# Shaping a minibinder for a fascin domain

How can a small helical protein hold on to a surface that mixes aromatic rings with charged side chains? The target, a fascin domain-containing protein from Mortierellaceae, presents phenylalanines and histidines alongside arginines and a glutamate, spread over strands and loops. A binder has to cover the rings without leaving buried polar groups short of partners.

Target sequence: MPPIEASNPNALAAVPDIFTIYSVEHKAFASRNGDFGIRVSKRVVDGYCYMRVTGREDTNKIRFRLDSGAVVFRHSEVGNLHSRMDGQTNSDTLFEIVPRPDGTYFIKANNGLFVSAYDSGGLLLRASKKDADVHCVFLIRDPNNSGSLNDIKKVSTTSENEAEVTEAQVEA

Starting binder, 67 residues: MSEFPRARAFLRAFEDGASEQLEELLEVYERGGREALVRYFAVYDPANKEALADEMVRFLRRYLRRQ

Predicted complex (target, then binder):
Amino acid sequence: MPPIEASNPNALAAVPDIFTIYSVEHKAFASRNGDFGIRVSKRVVDGYCYMRVTGREDTNKIRFRLDSGAVVFRHSEVGNLHSRMDGQTNSDTLFEIVPRPDGTYFIKANNGLFVSAYDSGGLLLRASKKDADVHCVFLIRDPNNSGSLNDIKKVSTTSENEAEVTEAQVEA
Amino acid sequence: MSEFPRARAFLRAFEDGASEQLEELLEVYERGGREALVRYFAVYDPANKEALADEMVRFLRRYLRRQ
């Protein structure tokens, strides 16, 4: 029974422009950790957990950067999600966001495998699962809105209206 | 660009995530040796991928000897 879909945060994988990834099984946020990888390591969200959408394709696919500005990609040699500054946009940087009925998400990389919090590698994110399991279940939320996507949509609409205004960043 | 700053950033990331990053790099090395490490580093620094792989092989060999 699809309601009026414009108000349903789970009707489409409309990931917020700024978001966090929370592992349901491991009860922690994915975070940059001063290395190439992305690790599910933060019980309490902080700025290292912030991610920013930089591209949207095919209604359910995104490209994104870490808080550092580094582009997230699947490393072809290992399947782990890595990041690099000045990264090129290619098929390795594109991730499919797959909404689930319970409001959680799977994330799928360009190799067709589901991203997992891979516990033998210290809970690094790795596109390794042909069949998604509990380690592939994530919440994707805007960190700036107490955690509710509905609240975030309301705030985002207001902010975007204000953003058309005045900062004269462009002075054009 | 100088390979030294990139090698230093690599070593720092490796040390900071030693258990997790070490296991990933060990897996790469055990699966495919030097050539896999060259491909691993090619993503970050194509011009220096072999030098970075060679440094990593030396580190991993020392690490494995101490196990």

In the starting model, binder helix 3 lays Y40, V43 and Y44 across the target's F36, F73, H75 and H82, while helix 2 supplies mostly charged contacts. All structures and outcomes here are computational, so each verdict rests on a predicted interface and none on an assay. Each candidate is built from the running best, initially the starting binder, and compared with it.

## G17R+R39K

Binder G17 lies in a loop and has no lasting contact with the target. Binder R39, on helix 3, rests against target E77 and forms a salt bridge with it. With both mutations, predicted affinity decreases sharply relative to the running best.

The candidate cannot be placed reliably on the target. Lysine keeps the charge but may not reproduce arginine's geometry, and replacing glycine may strain the loop. Either could be responsible.

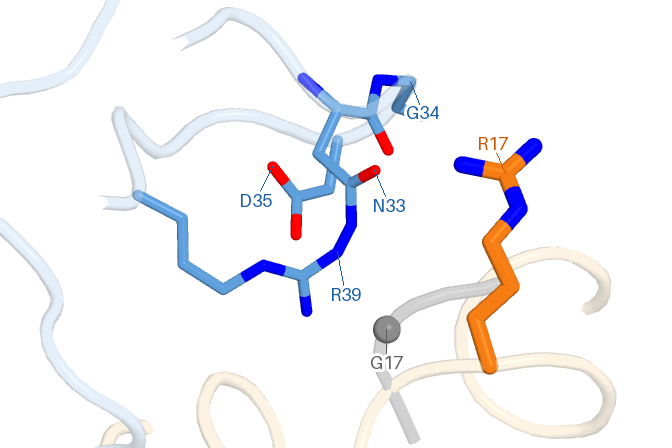
G17R, overlaid on the earlier pose near target N33, D35 and R39, with the old side chain gray, the new one orange and target residues blue, as in all close-ups. Only one of the repeated predictions is pictured each time, with dashes for its possible hydrogen bonds; only those that persist from model to model count as bonds in the text.

## E20D+Y44V

On binder helix 2, E20 forms a salt bridge with the target's R39. Binder Y44 nestles among target F36, F73, H82 and R84 and hydrogen-bonds to H82. Modelled affinity for the target worsens.

D20 preserves the salt bridge, but V44 reaches only F36. Binder R31 also loses its hydrogen bond to the backbone of target E77, and binder R39 no longer lies against that residue. The missing ring is the likelier cause, although the mutations are not separated.

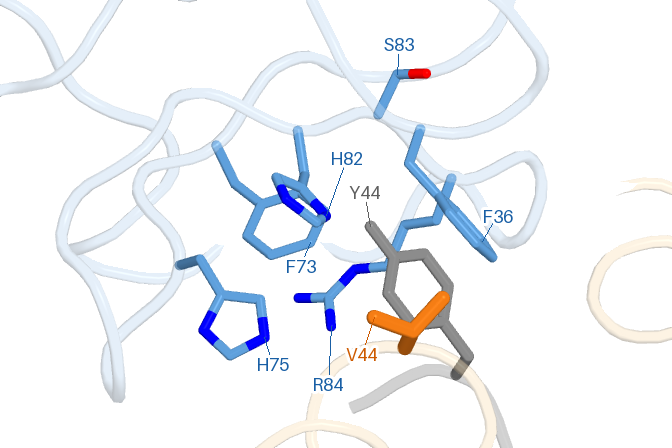
Y44V beside target F36, F73, H82 and R84.

## Y44F

This mutation removes only the hydroxyl from binder Y44, the residue that hydrogen-bonds to target H82 amid F36, F73 and R84. Affinity will probably decrease.

F44 touches target F73, H75 and H82, giving up the hydrogen bond and the contacts with F36 and R84. Elsewhere, binder Q21 meets target F36 and binder Y40 leaves target H82. In this setting, the hydroxyl seems to help position the ring.

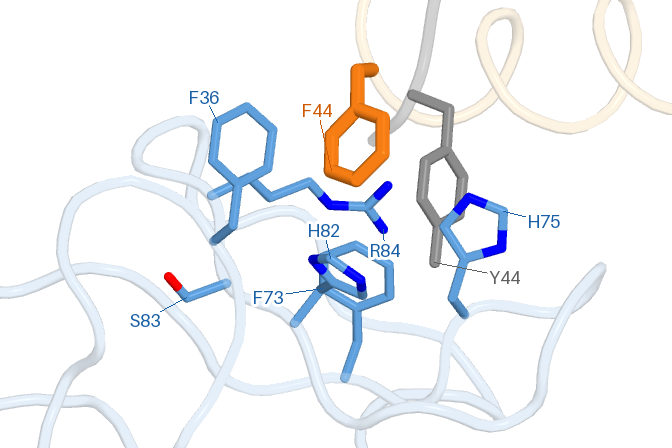
Y44F among target F36, F73, H75 and H82.

## E20K+Y44A

Binder E20, the partner of target R39, reverses its charge, and binder Y44 loses the ring that lies against target F36, F73 and H82. Computed affinity falls steeply against the running best.

No dependable pose emerges. A lysine facing an arginine should be repelled, and alanine covers little of the aromatic surface, but their shares of the loss are unknown.

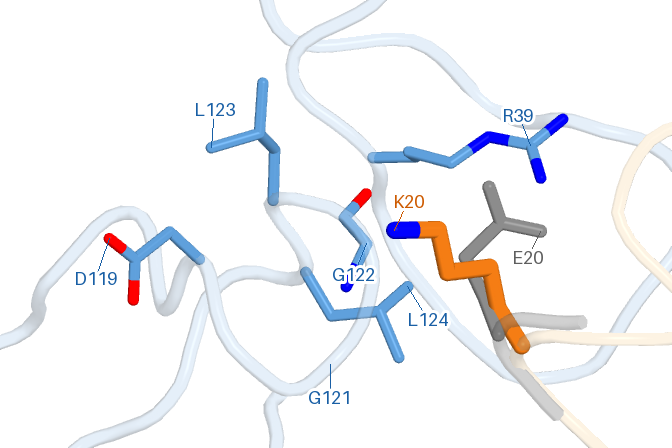
E20K overlaid on the earlier pose, near target R39, G121, G122 and L124.

## E27I+V43A

Binder E27, on helix 2, pairs with target R126. Binder V43 sits against target F73, H75 and R84, and its backbone accepts a hydrogen bond from R84. The predicted effect on affinity is a large loss.

The model finds no convincing arrangement for the complex. Isoleucine cannot form the salt bridge and alanine offers less surface for packing, so both mutations may contribute.

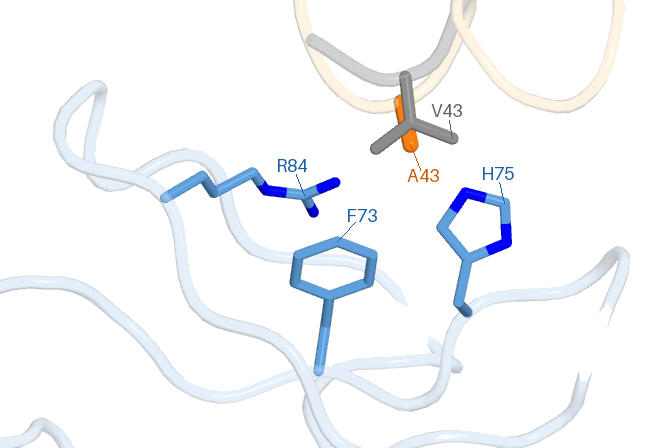
V43A next to target F73, H75 and R84.

## A13V

Binder A13, on helix 1, makes no consistent contact with the target in the starting design. With valine here, affinity is expected to stay about the same.

V13 makes none either, which probably explains why the added bulk matters so little. The mutation is not carried forward.

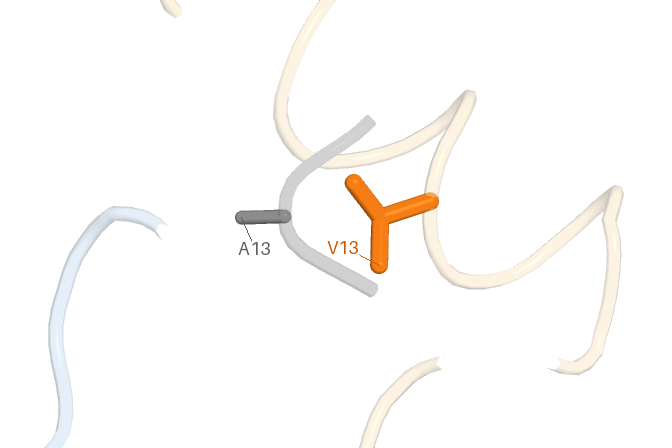
A13V, with the old binder overlaid on the new pose and no target residue near enough to draw.

## V43Q

Glutamine replaces binder V43, the compact side chain against target F73, H75 and R84. Relative to the running best, predicted affinity drops sharply.

The resulting pose is too uncertain to interpret. A long, flexible amide plausibly fits poorly where a short hydrocarbon meets the target's rings.

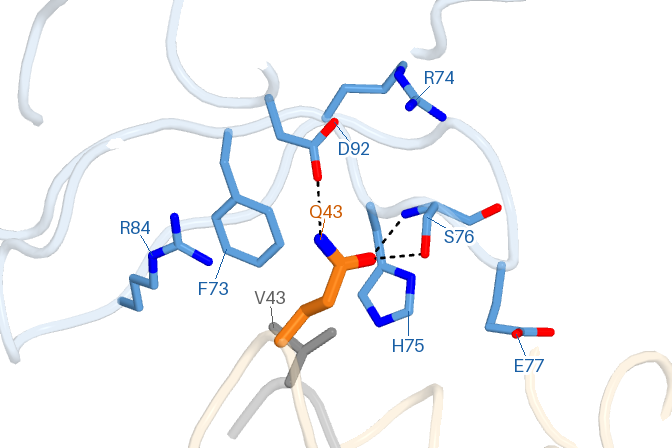
V43Q with target F73, H75, E77 and R84.

## E20L+V43N

Leucine removes the charge that binder E20 offers target R39, and asparagine replaces binder V43 beside target F73, H75 and R84. Modelled affinity worsens.

Again there is no trustworthy pose. Losing the salt bridge could account for the result, as could putting a polar amide against the rings.

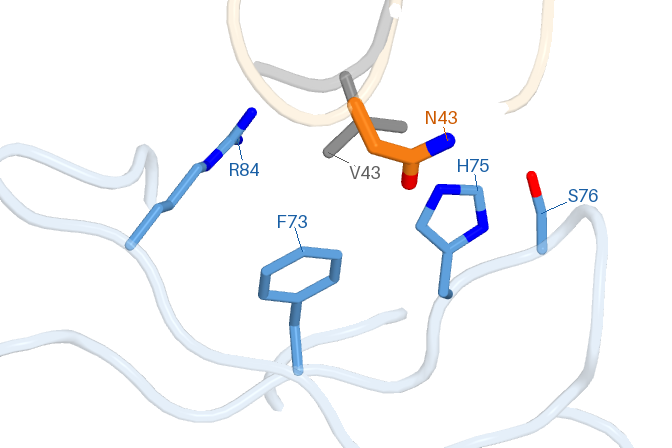
V43N overlaid on the earlier pose, beside target F73, H75 and R84.

## V43E

Binder V43, which touches target R84 as well as F73 and H75, becomes negatively charged. Affinity will probably decrease a great deal.

The candidate has no well-defined placement. An arginine nearby does not guarantee a salt bridge: the carboxylate may have to shed water against the rings, and target D92 is also in the vicinity.

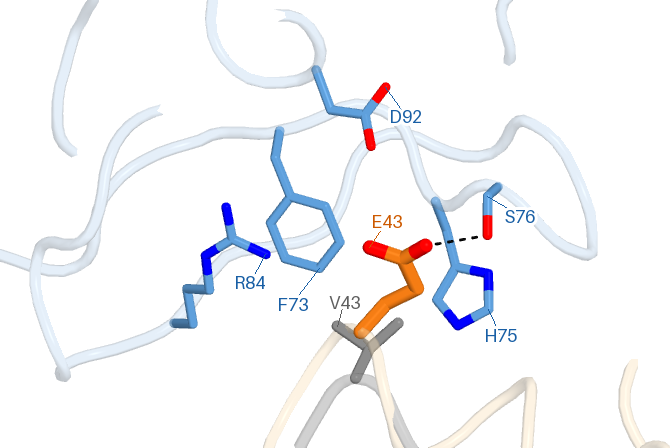
V43E near target F73, H75, R84 and D92.

## E23K+V43Y

Binder E23, on helix 2, only grazes target S120 and G121, while binder V43 adjoins target F73, H75 and R84. Computed affinity is far lower than for the running best.

No reliable complex is predicted. Tyrosine may be too large for the space, though the accompanying charge reversal prevents a firm assignment.

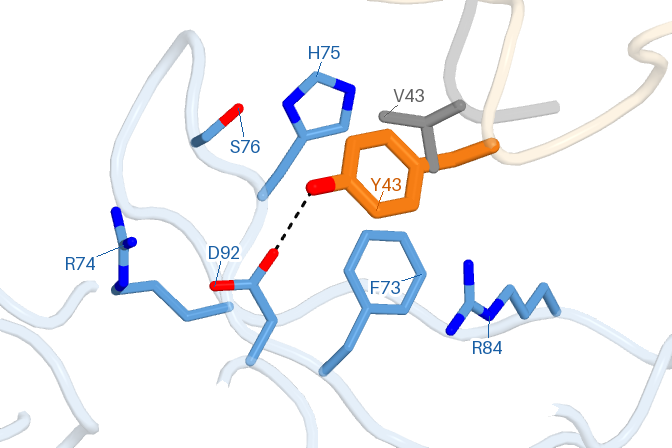
V43Y with target F73, H75, R84 and D92.

## V43P+Y44F

Neighboring residues on binder helix 3 change together: V43, which contacts target F73, H75 and R84, and Y44, which lies among the target's rings and hydrogen-bonds to H82. Predicted affinity improves greatly, and this candidate becomes the running best.

P43 lies against target F73 and H75, and F44 against F73, H75 and H82. The hydrogen bonds from these positions to R84 and H82 disappear, as does binder Y40's contact with target H82, so the contacts alone do not explain the gain. Proline's compact, rigid ring may suit the aromatic surface or set the local backbone favorably. Y44F was unfavorable alone, which points to proline or to the combination, but V43P is never tested by itself.

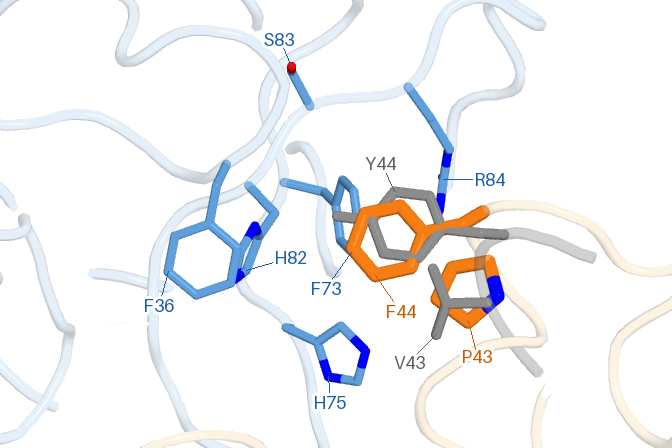
V43P+Y44F against target F36, F73, H75 and H82.

## E23K+P43I

Binder E23 brushes target S120 and G121, and the newly installed P43 rests on target F73 and H75. With these mutations, affinity is expected to fall substantially.

K23 hydrogen-bonds to the backbone of target S120. I43 keeps the ring contacts and restores the backbone hydrogen bond to target R84. Extra hydrogen bonds evidently do not ensure a better prediction. Losing proline's shape may be the cause, but E23K, present in both this candidate and the V43Y one, cannot be excluded.

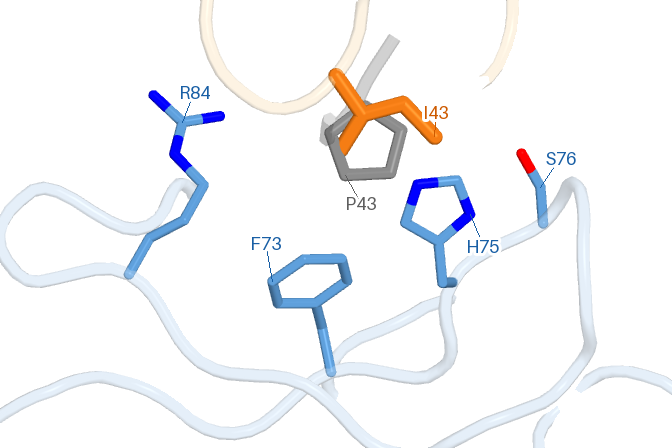
P43I beside target F73, H75 and R84.

## E27D

Binder E27, which forms a salt bridge with target R126, is shortened by one methylene. Against the running best, modelled affinity decreases sharply.

D27 has no persistent target contact. The charge is unchanged, so the likely problem is reach: aspartate appears too short to meet the arginine from this point on helix 2.

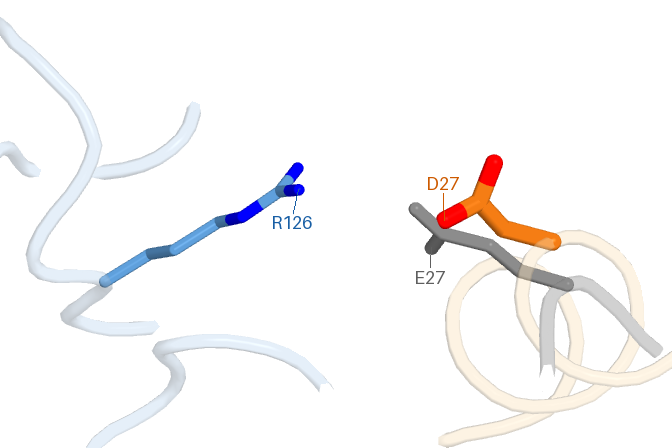
E27D and target R126.

## Y40L

Binder Y40 lies along target H75, E77 and V78, with a backbone hydrogen bond to H75. The prediction for leucine is much weaker affinity.

The complex no longer has a credible pose. Leucine could in principle make the same backbone bond, so the loss probably reflects the missing broad, flat side chain.

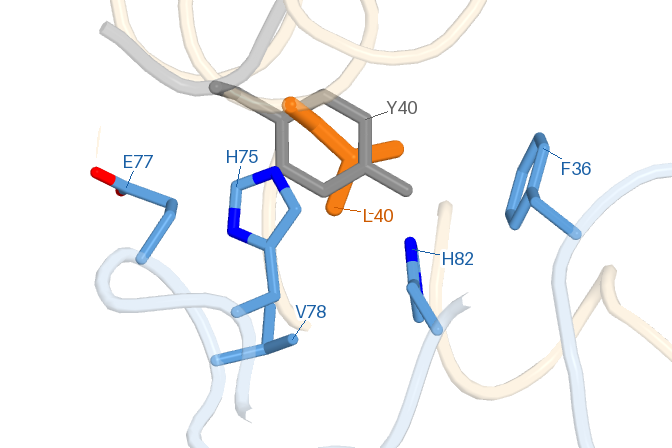
Y40L near target H75, E77, V78 and H82.

## E30R

Binder E30, on helix 2, has no regular contact with the target. With its charge reversed, affinity will probably increase greatly, and this candidate becomes the running best.

R30 does not engage the target either, so direct contacts offer no explanation. One possibility is that arginine relieves repulsion within a glutamate-rich helix and steadies the residues that do reach the target.

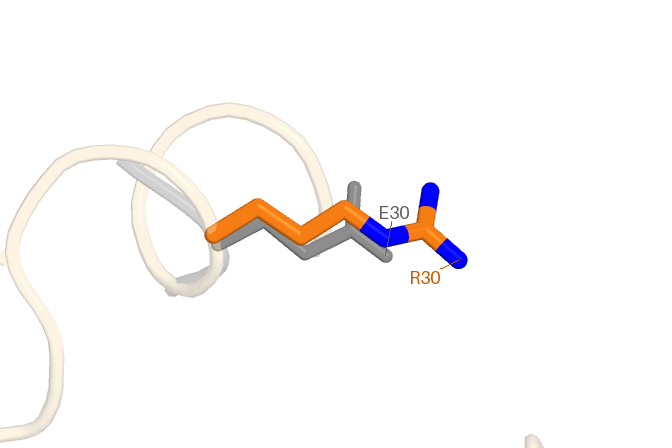
E30R, with no target residue near enough to draw.

## Y40H

In the running best, binder Y40 touches target H75 and E77 and hydrogen-bonds to H75 through its backbone. With histidine here, predicted affinity decreases.

H40 keeps its contacts with H75 and adds a hydrogen bond to it, but loses E77. Other contacts shift: binder E15 meets target G34, binder E24 meets target H82, and the backbone bond to target N33 passes from binder D16 to G17. Together with leucine, this suggests that the position benefits from tyrosine's full size.

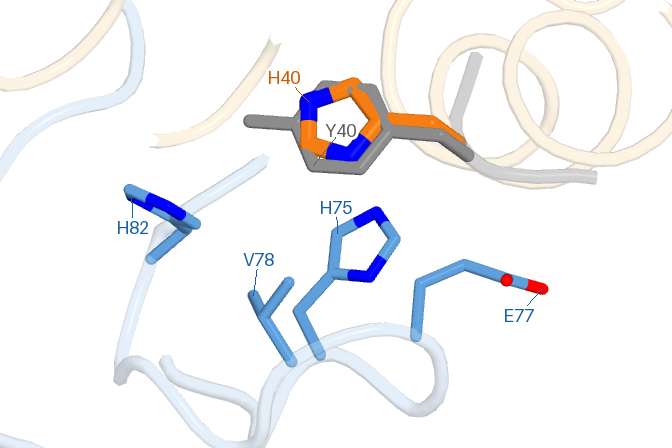
Y40H beside target H75, E77, V78 and H82.

## What this target wants from a binder

The best design carries E30R+V43P+Y44F. Its interface is confidently modelled, and its predicted affinity is far above that of the start.

Final sequence: MSEFPRARAFLRAFEDGASEQLEELLEVYRRGGREALVRYFAPFDPANKEALADEMVRFLRRYLRRQ

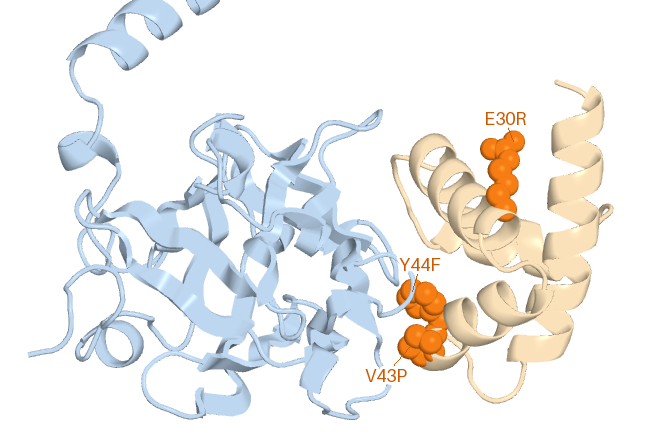
The final complex, with the target pale blue, the binder pale orange and side chains that differ from the start as orange spheres.

The predictions favor close-fitting rings on binder helix 3: tyrosine at 40 against target H75 and E77, proline at 43 against F73, and phenylalanine at 44 among F36, F73, H75 and H82. Phenylalanine is favored only together with proline. Binder F10, A13 and F14 also cover target F36 in the final model.

Around this core, the predictions favor complementary charges with enough reach. Binder E27 pairs with target R126, binder E20 with target R39, and binder R31 and R39 with target E77, while binder E24 hydrogen-bonds to target N80 and H82. Of these, only E27 is tested alone. Arginine is favored at binder position 30 despite making no steady contact.

The predictions argue against shortening binder E27, replacing Y40 with leucine or histidine, or putting glutamine or glutamate at 43. Less certainly, because the evidence comes from paired mutations, they discourage bulky residues at 43, small ones at 44 and loss of the negative charge at 20.